# Substitutions in a minibinder against an SCP2 domain-containing protein

The target is an SCP2 domain-containing protein from Deferribacterales.

Target sequence: MENILNEAIQNYKGMSEKTTIYFIVDESIKKTVVADLDKLEVHDGKTVDNADCVCKISSNLFKKIWYENYKPGMKEIFSGELKTNNPEILQNFLKACGK

Starting binder sequence: MSEEEKKKLQYRIMVLKKAIEDLEAGKAKGRVYEMSGAPDRASLEFVDGEIFLVWEDKDGIFINPLSPKELIELFEEWKRDYPDLVEKAVKALN

In silico complex, binder last:
């Protein structure tokens, strides 16, 4: 997880507006990502009350998406391995990080 | 997979199959098909001609739209990956 977020900071190309994403990985690792127009900040825990996107995901699935160009589908949504209230924001964030 | 995880998946497969059968028979409109209970609730909800997968847990409510094709494809994928569980789930439904 730390390697993915470090790569995200290095590769981030920006988003059209400041966006917050709250990641919960393996039900335990909690990170708040603040995706500003040209800069990405990563904070431990929940640092905003109402993130624009909440993403609950397994570390294994996150690694597949990040390193193996895997596109999650209904199987991951239906199993609960990926839970998000805003899949469009998540997809745009990944694209902004070159993924 | 643990025996507990297998029983949970088997139950979800059974509910999915029931929802598909009801959809094909024109009987699914307005129905809620609960696939798991607390603390991690999951259901299929048929609202105004649309289908939603709803997850609710301590971190929020996560609502994802589905098509009938996606339901059928998911069932067929589970049939390929977990044939014994699907067989048990279908038998339990009948």
């Amino acid at each position: 997880m730390e390697n993915i977020l470090n790569e995200a900071i290095q590769n981030y190309k920006g988003m059209s507006e400041k966006t917050t994403i709250y990641f919960i990985v393996d039900e335990s690792i909690k990170k708040t990502v603040v995706a500003d127009l040209d800069k990405l900040e990563v904070h431990d825990g929940k640092t905003v009350d109402n993130a624009d996107c909440v993403c609950k995901i397994s570390s294994n699935l996150f690694k597949k998406i990040w390193y193996e160009n895997y596109k999650p589908g209904m199987k991951e949504i239906f199993s609960g391995e990926l839970k998000t209230n805003n899949p469009e924001i998540l997809q745009n964030f990944l694209k902004a990080c070159g993924k | 997979m643990s025996e507990e995880e297998k029983k949970k998946l088997q139950y979800r497969i059974m509910v999915l199959k029931k929802a598909i059968e009801d959809l094909e028979a024109g009987k699914a409109k307005g129905r809620v098909y609960e696939m798991s209970g607390a603390p991690d609730r999951a259901s299929l909800e048929f609202v105004d001609g649309e289908i939603f997968l709803v997850w609710e847990d301590k971190d929020g409510i996560f609502i994802n739209p589905l098509s009938p094709k996606e339901l059928i494809e998911l069932f067929e994928e589970w049939k390929r990956d977990y044939p014994d569980l699907v067989e048990k789930a279908v038998k339990a439904l009948n």

All structures and binding effects described here come from computation, not measurement.

## 1. L16K and I61E

In the binder, L16 on helix 1 rests against target F78, while I61 on strand 4 has no steady target contact. Once L16K and I61E are introduced, the binder is predicted to bind far more loosely, so the starting design remains the parent sequence. No reliable bound structure emerges. A charged lysine probably suits the aromatic ring poorly, although I61E may also contribute.

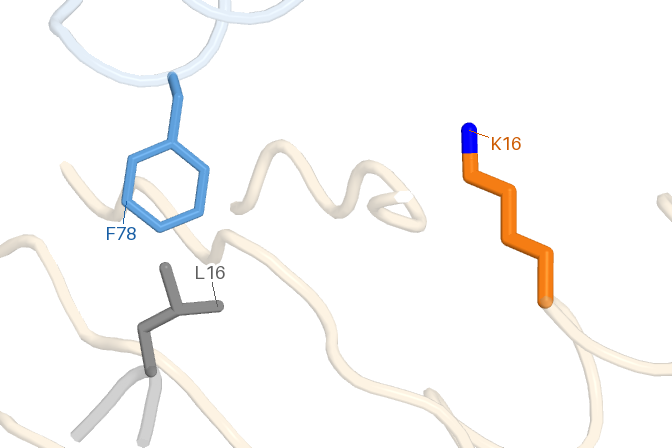
L16K beside target F78, overlaid on the parent pose, with the old side chain gray, the new one orange and target residues blue. Only one of the repeated predictions is pictured each time, with dashes for its possible hydrogen bonds; the description keeps to bonds found in a majority of the models.

## 2. D59Y and I61M

D59Y replaces a loop aspartate that touches target I24 and forms a salt bridge with target K56, close to the like-charged target E27; I61M accompanies it. When binding is computed, the variant binds far less strongly than the parent sequence. Its placement is uncertain, but losing the salt bridge plausibly outweighs any relief from repulsion.

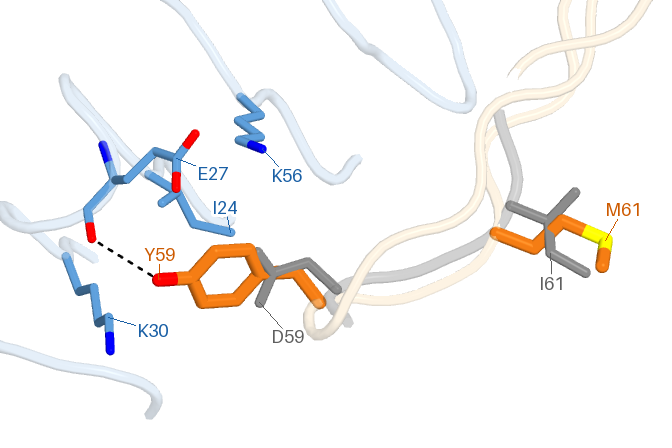
D59Y and I61M with target I24, E27, K30 and K56.

## 3. V15I, I61N and E70K

E70 on helix 2 lies against target M74, whereas V15 on helix 1 and I61 lack lasting contacts. With V15I, I61N and E70K in place, the binder is expected to underperform the parent sequence greatly. No dependable complex explains why. Every I61 substitution accompanies a large loss, so this residue may support the binder's fold.

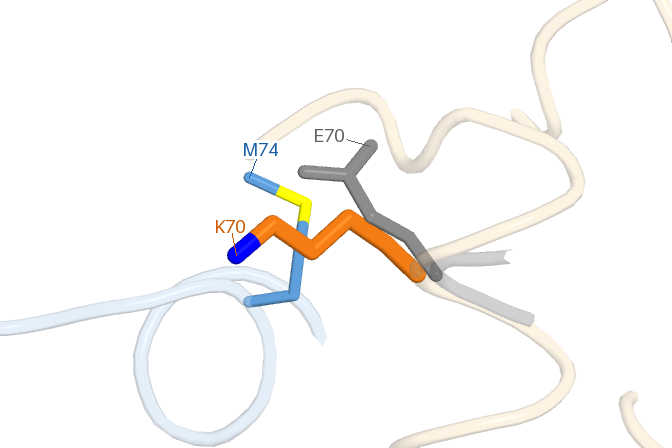
E70K near target M74, overlaid on the parent pose.

## 4. D40Y, E70Y and W78F

Loop residue D40 grazes target K83, E70 contacts target M74, and the binder's W78 on helix 2 meets target F78. After D40Y, E70Y and W78F, predicted binding is about as before, and the parent sequence is kept. Neither tyrosine holds a contact, but the new phenylalanine reaches target K75 and F78. Binder R12 gains contact with target F78 as binder L44 loses it. These changes may offset one another, and the E70 contact seems dispensable.

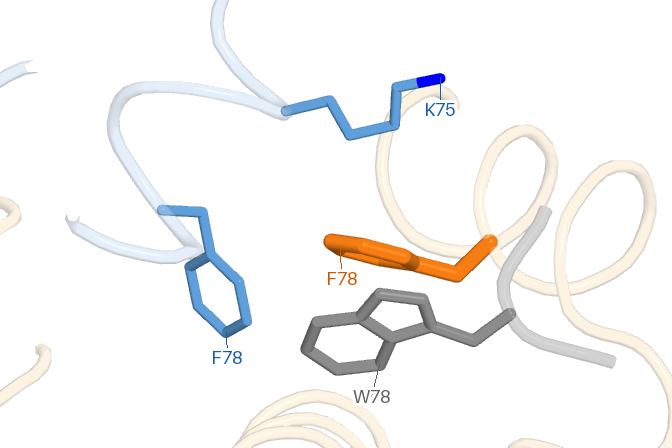
W78F with target K75 and F78.

## 5. R12L, L66G and E70W

R12L alters a helix 1 arginine that brushes target S79, while L66G, in a loop, and E70W replace neighbours of target M74. In the prediction, this variant binds less strongly than the parent sequence. L12 meets target F78 and W70 meets target M74, but G66 and L44 lose their contacts. Glycine may both uncover the methionine and loosen the loop.

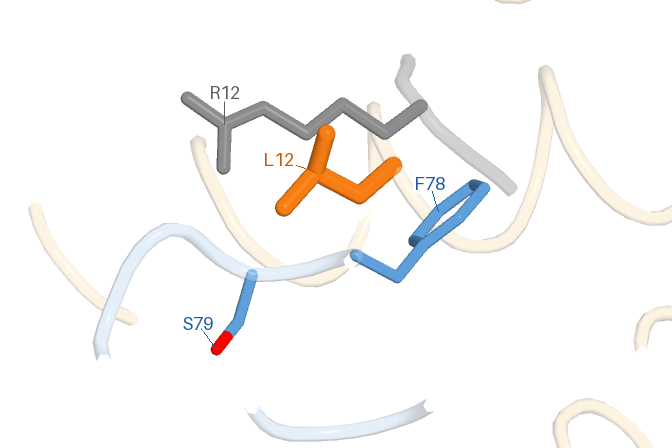
R12L with target F78 and S79.

## 6. L44M and D57N

L44 on strand 2 touches target F78, and D57 on strand 3 forms salt bridges with target K56 and K83. With L44M and D57N in place, predicted binding falls far below that of the parent sequence. The binder cannot be placed reliably. Asparagine keeps aspartate's shape without its charge, making lost attraction to the lysines a reasonable suspect.

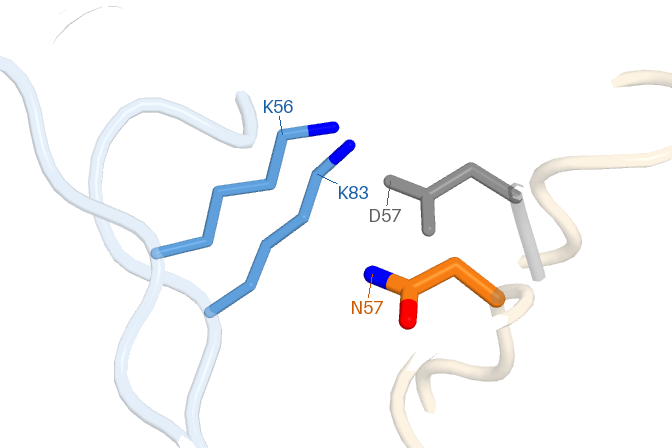
D57N with target K56 and K83.

## 7. L53Y and W55Y

On strand 3, L53 sits against target I77 and F78, while W55 hydrogen-bonds to the backbone of target I77 and lies against target S79, G80 and K83. Once both become tyrosine, the binder is predicted to bind far more loosely. The complex is poorly defined. Tyrosine may crowd position 53 and misplace the hydrogen-bond donor at position 55.

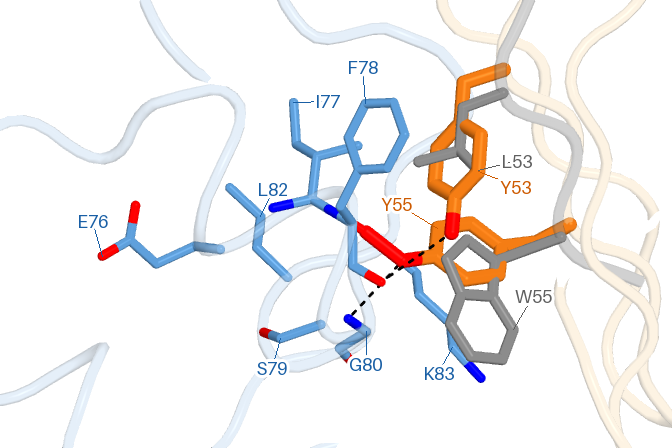
W55Y and L53Y with target E76, I77, F78, S79, G80, L82 and K83.

## 8. W55V and L74Y

W55V shrinks the same tryptophan, and L74Y enlarges a helix 2 leucine touching target K75 and F78. As modelled, the variant binds far less strongly than the parent sequence. V55 reaches only target K83, and binder K58 loses its salt bridge with target E27. Y74 adds contact with target M74 and a hydrogen bond to the target K75 backbone, while R12 bonds to the target F78 backbone. These gains apparently cannot replace the tryptophan.

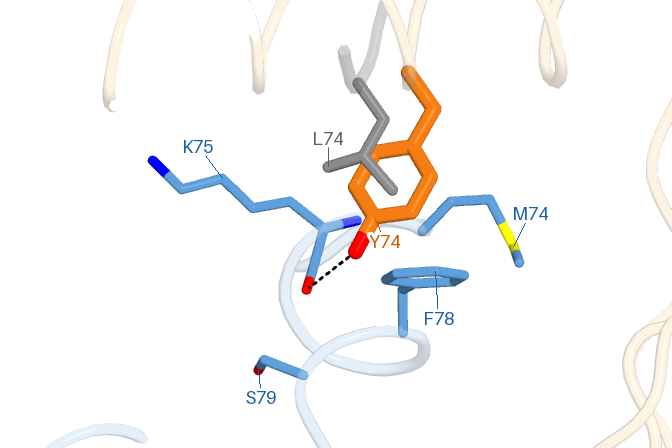
L74Y with target M74, K75, F78 and S79.

## 9. D40V, N64V and L66E

D40 skims target K83, N64 on strand 4 touches target I77, and L66 covers target M74. With D40V, N64V and L66E in place, the binder is expected to fall far short of the parent sequence. The new contacts are unresolved, though a carboxylate beside the nonpolar methionine is one plausible cost.

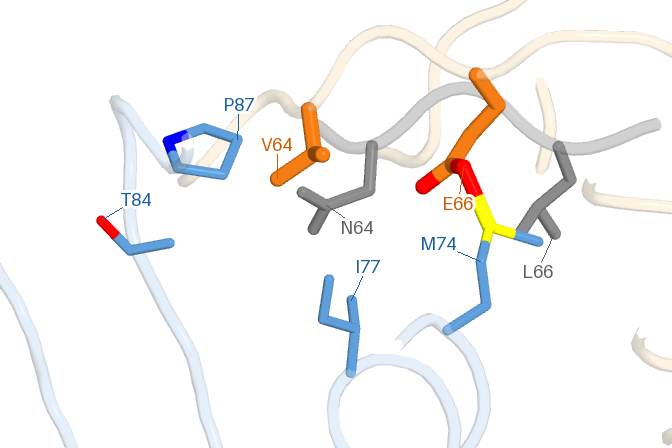
N64V and L66E with target M74, I77, T84 and P87.

## 10. G37K and L66I

Loop residue G37 has no persistent target contact, and L66 rests on target M74. Once G37K and L66I are introduced, the binder is predicted to bind more tightly, and this variant becomes the parent sequence. I66 still meets target M74 and K37 finds no steady partner, so the contacts do not explain the gain.

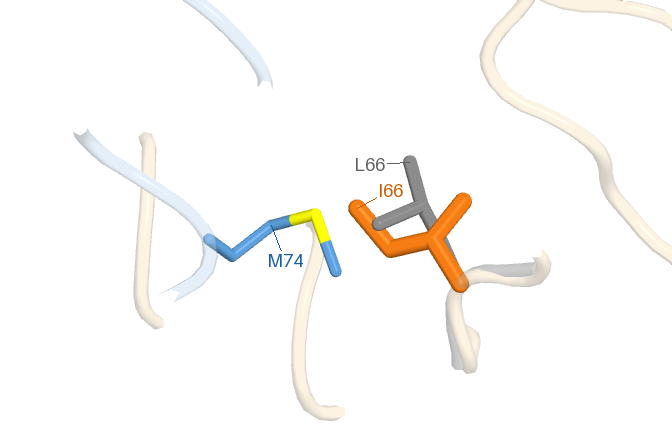
L66I with target M74.

## 11. L44I and W55A

L44I changes a residue now without steady target contact, while W55A removes the ring that hydrogen-bonds to target I77. When binding is computed, the variant binds far less strongly than the parent sequence. No trustworthy pose results, probably because alanine supplies neither tryptophan's broad surface nor its side-chain donor.

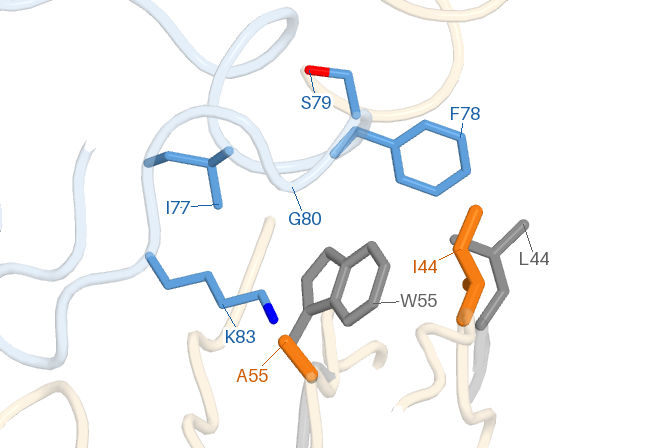
W55A and L44I with target I77, F78, S79, G80 and K83.

## 12. L16S, L74V and E77Y

L16 touches target F78, L74 spans target M74, K75 and F78, and E77 on helix 2 forms a salt bridge with target K75. With L16S, L74V and E77Y in place, the binder is predicted to underperform the parent sequence by a wide margin. Its position is unresolved. Thinner hydrophobic cover for target F78 and the missing charge could both contribute.

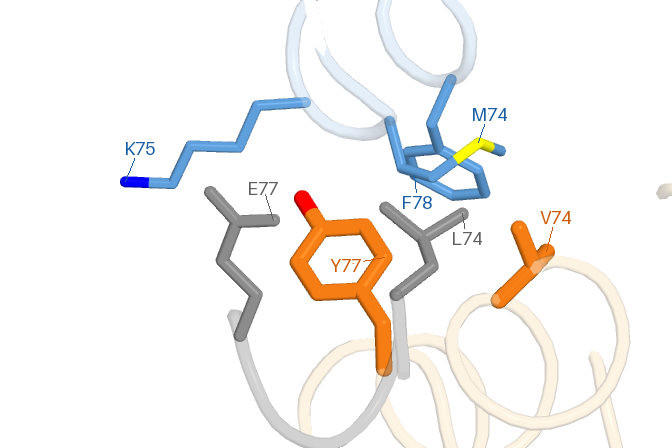
L74V and E77Y with target M74, K75 and F78.

## 13. R12E, F62Y and I66K

R12 now lies against target F78 and I66 against target M74, while F62 on strand 4 contacts target V54, K56, K83, T84 and N85. After R12E, F62Y and I66K, modelled binding is far looser. K66 stays on target M74, but Y62 loses target V54 and N85. Target F78 gains binder W55, yet loses L16 and scarcely meets E12. The added hydroxyl and altered charges may unsettle packing in both regions.

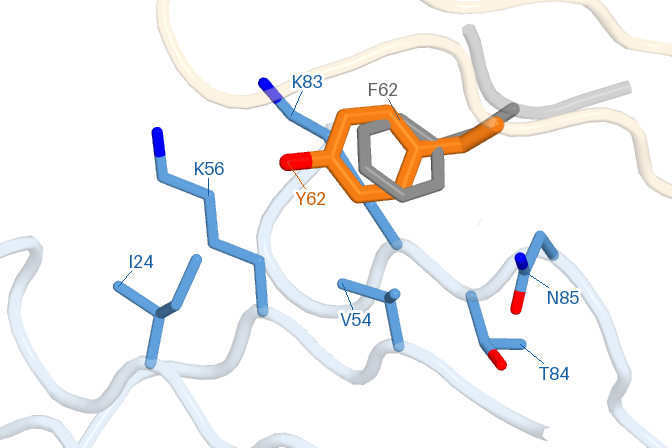
F62Y with target I24, V54, K56, K83, T84 and N85.

## 14. S36G, I66L and W78L

S36G changes a loop serine without steady target contact, I66L restores the leucine beside target M74, and W78L replaces a tryptophan now touching target K75 and F78. In the prediction, the variant binds more strongly than the parent sequence, which it replaces. L66 and L78 retain target M74 and F78, respectively, and G36 has no steady partner. Binder L9 now also reaches target F78, and R12 hydrogen-bonds to that residue's backbone. The smaller side chain at binder position 78 may let helix 1 settle closer, although no substitution is tested alone.

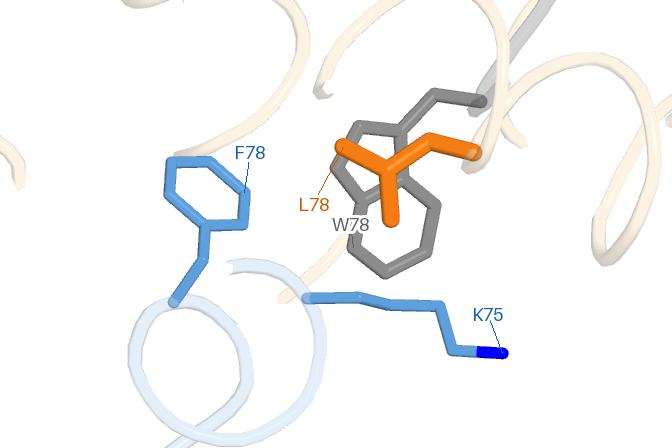
W78L with target K75 and F78.

## 15. R12T, W55T and E77W

R12 hydrogen-bonds to the target backbone at F78 and S79, W55 does so at target I77, and E77 pairs with target K75. With R12T, W55T and E77W in place, the binder is expected to trail far behind the parent sequence. T12 and W77 only rest against target F78 and K75, T55 disengages, and binder D40 loses a salt bridge with target K83. The lost polar interactions and W55 packing probably account for the decline.

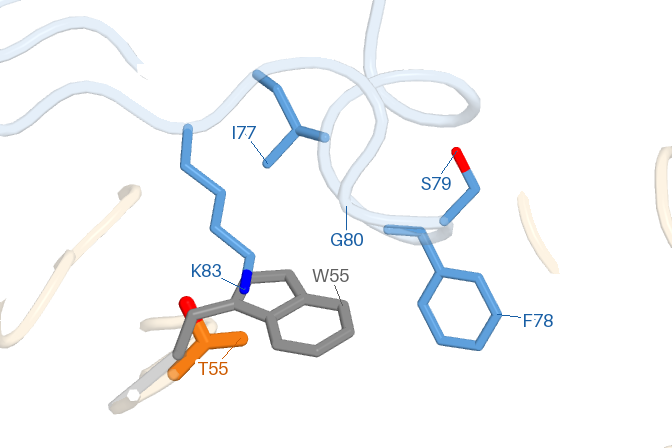
W55T with target I77, F78, S79, G80 and K83.

## 16. L9F, F62T and N64V

L9 on helix 1 touches target F78, F62 lies across the target's strands, and N64 meets target I77. Once L9F, F62T and N64V are introduced, the binder is predicted to bind far more loosely. F9 adds target S79 and V64 adds target M74, but T62 keeps only target T84. The missing ring is the likeliest cause, though N64V also accompanies the loss in variant 9.

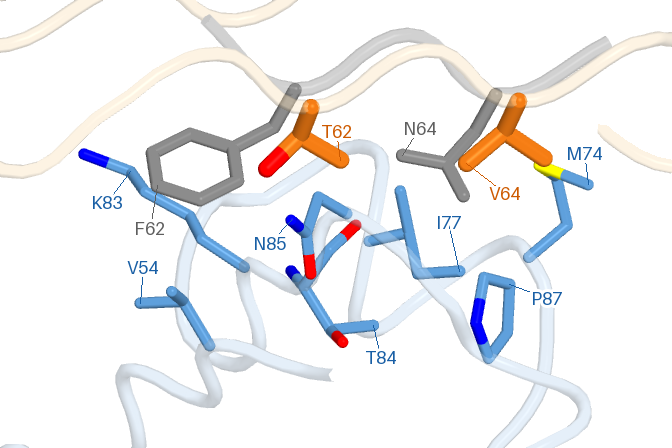
F62T and N64V with target V54, M74, I77, K83, T84, N85 and P87.

## 17. D59Q, P65M and E77Q

D59Q and E77Q neutralize partners of target K56 and K75, while P65M replaces a strand 4 proline that grazes target M74. As modelled, the variant binds far less strongly than the parent sequence. Both glutamines keep their packing, Q59 hydrogen-bonds to target K56, and M65 remains peripheral. The vanished salt bridges suggest that charge matters, although removing proline could also affect the backbone.

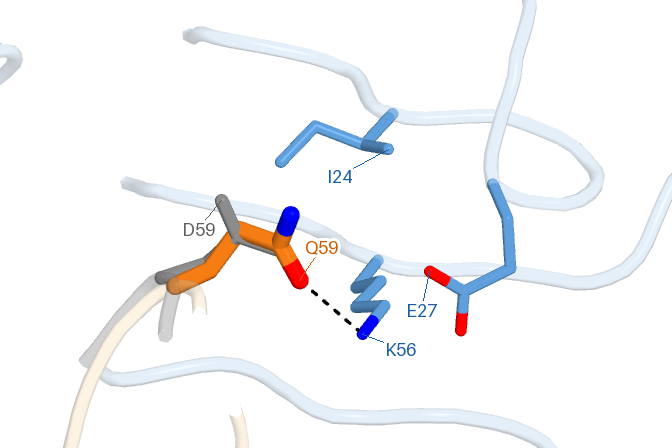
D59Q with target I24, E27 and K56.

## What the predictions favor

Variant 14 ranks highest, with far better predicted binding than the starting design. It carries S36G, G37K and W78L, with leucine restored at position 66.

Final binder sequence: MSEEEKKKLQYRIMVLKKAIEDLEAGKAKGRVYEMGKAPDRASLEFVDGEIFLVWEDKDGIFINPLSPKELIELFEELKRDYPDLVEKAVKALN

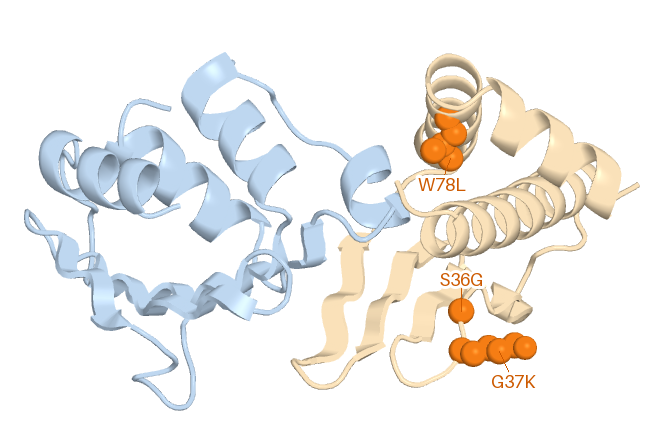
The final complex, with the target pale blue, the binder pale orange and side chains that differ from the start as orange spheres.

Because substitutions come in groups, preferences at single positions are inferences. The predictions favor a hydrophobic enclosure for target F78, built from binder L9, L16, M35, L53, L74 and L78, with leucine or isoleucine at position 66 against target M74. They favor tryptophan at 55 and arginine at 12 for hydrogen bonds to the target backbone, and phenylalanine at 62 across the target's strands. Acidic binder residues complement the target's lysines: D57 and D59 pair with K56, D40 and D57 with K83, and E77 and D81 with K75.

The predictions disfavor replacing binder W55 or F62, even with tyrosine, neutralizing D57, D59 or E77, making position 16 polar, and putting charge or glycine at 66. Binder I61 and N64 also appear safest left unchanged.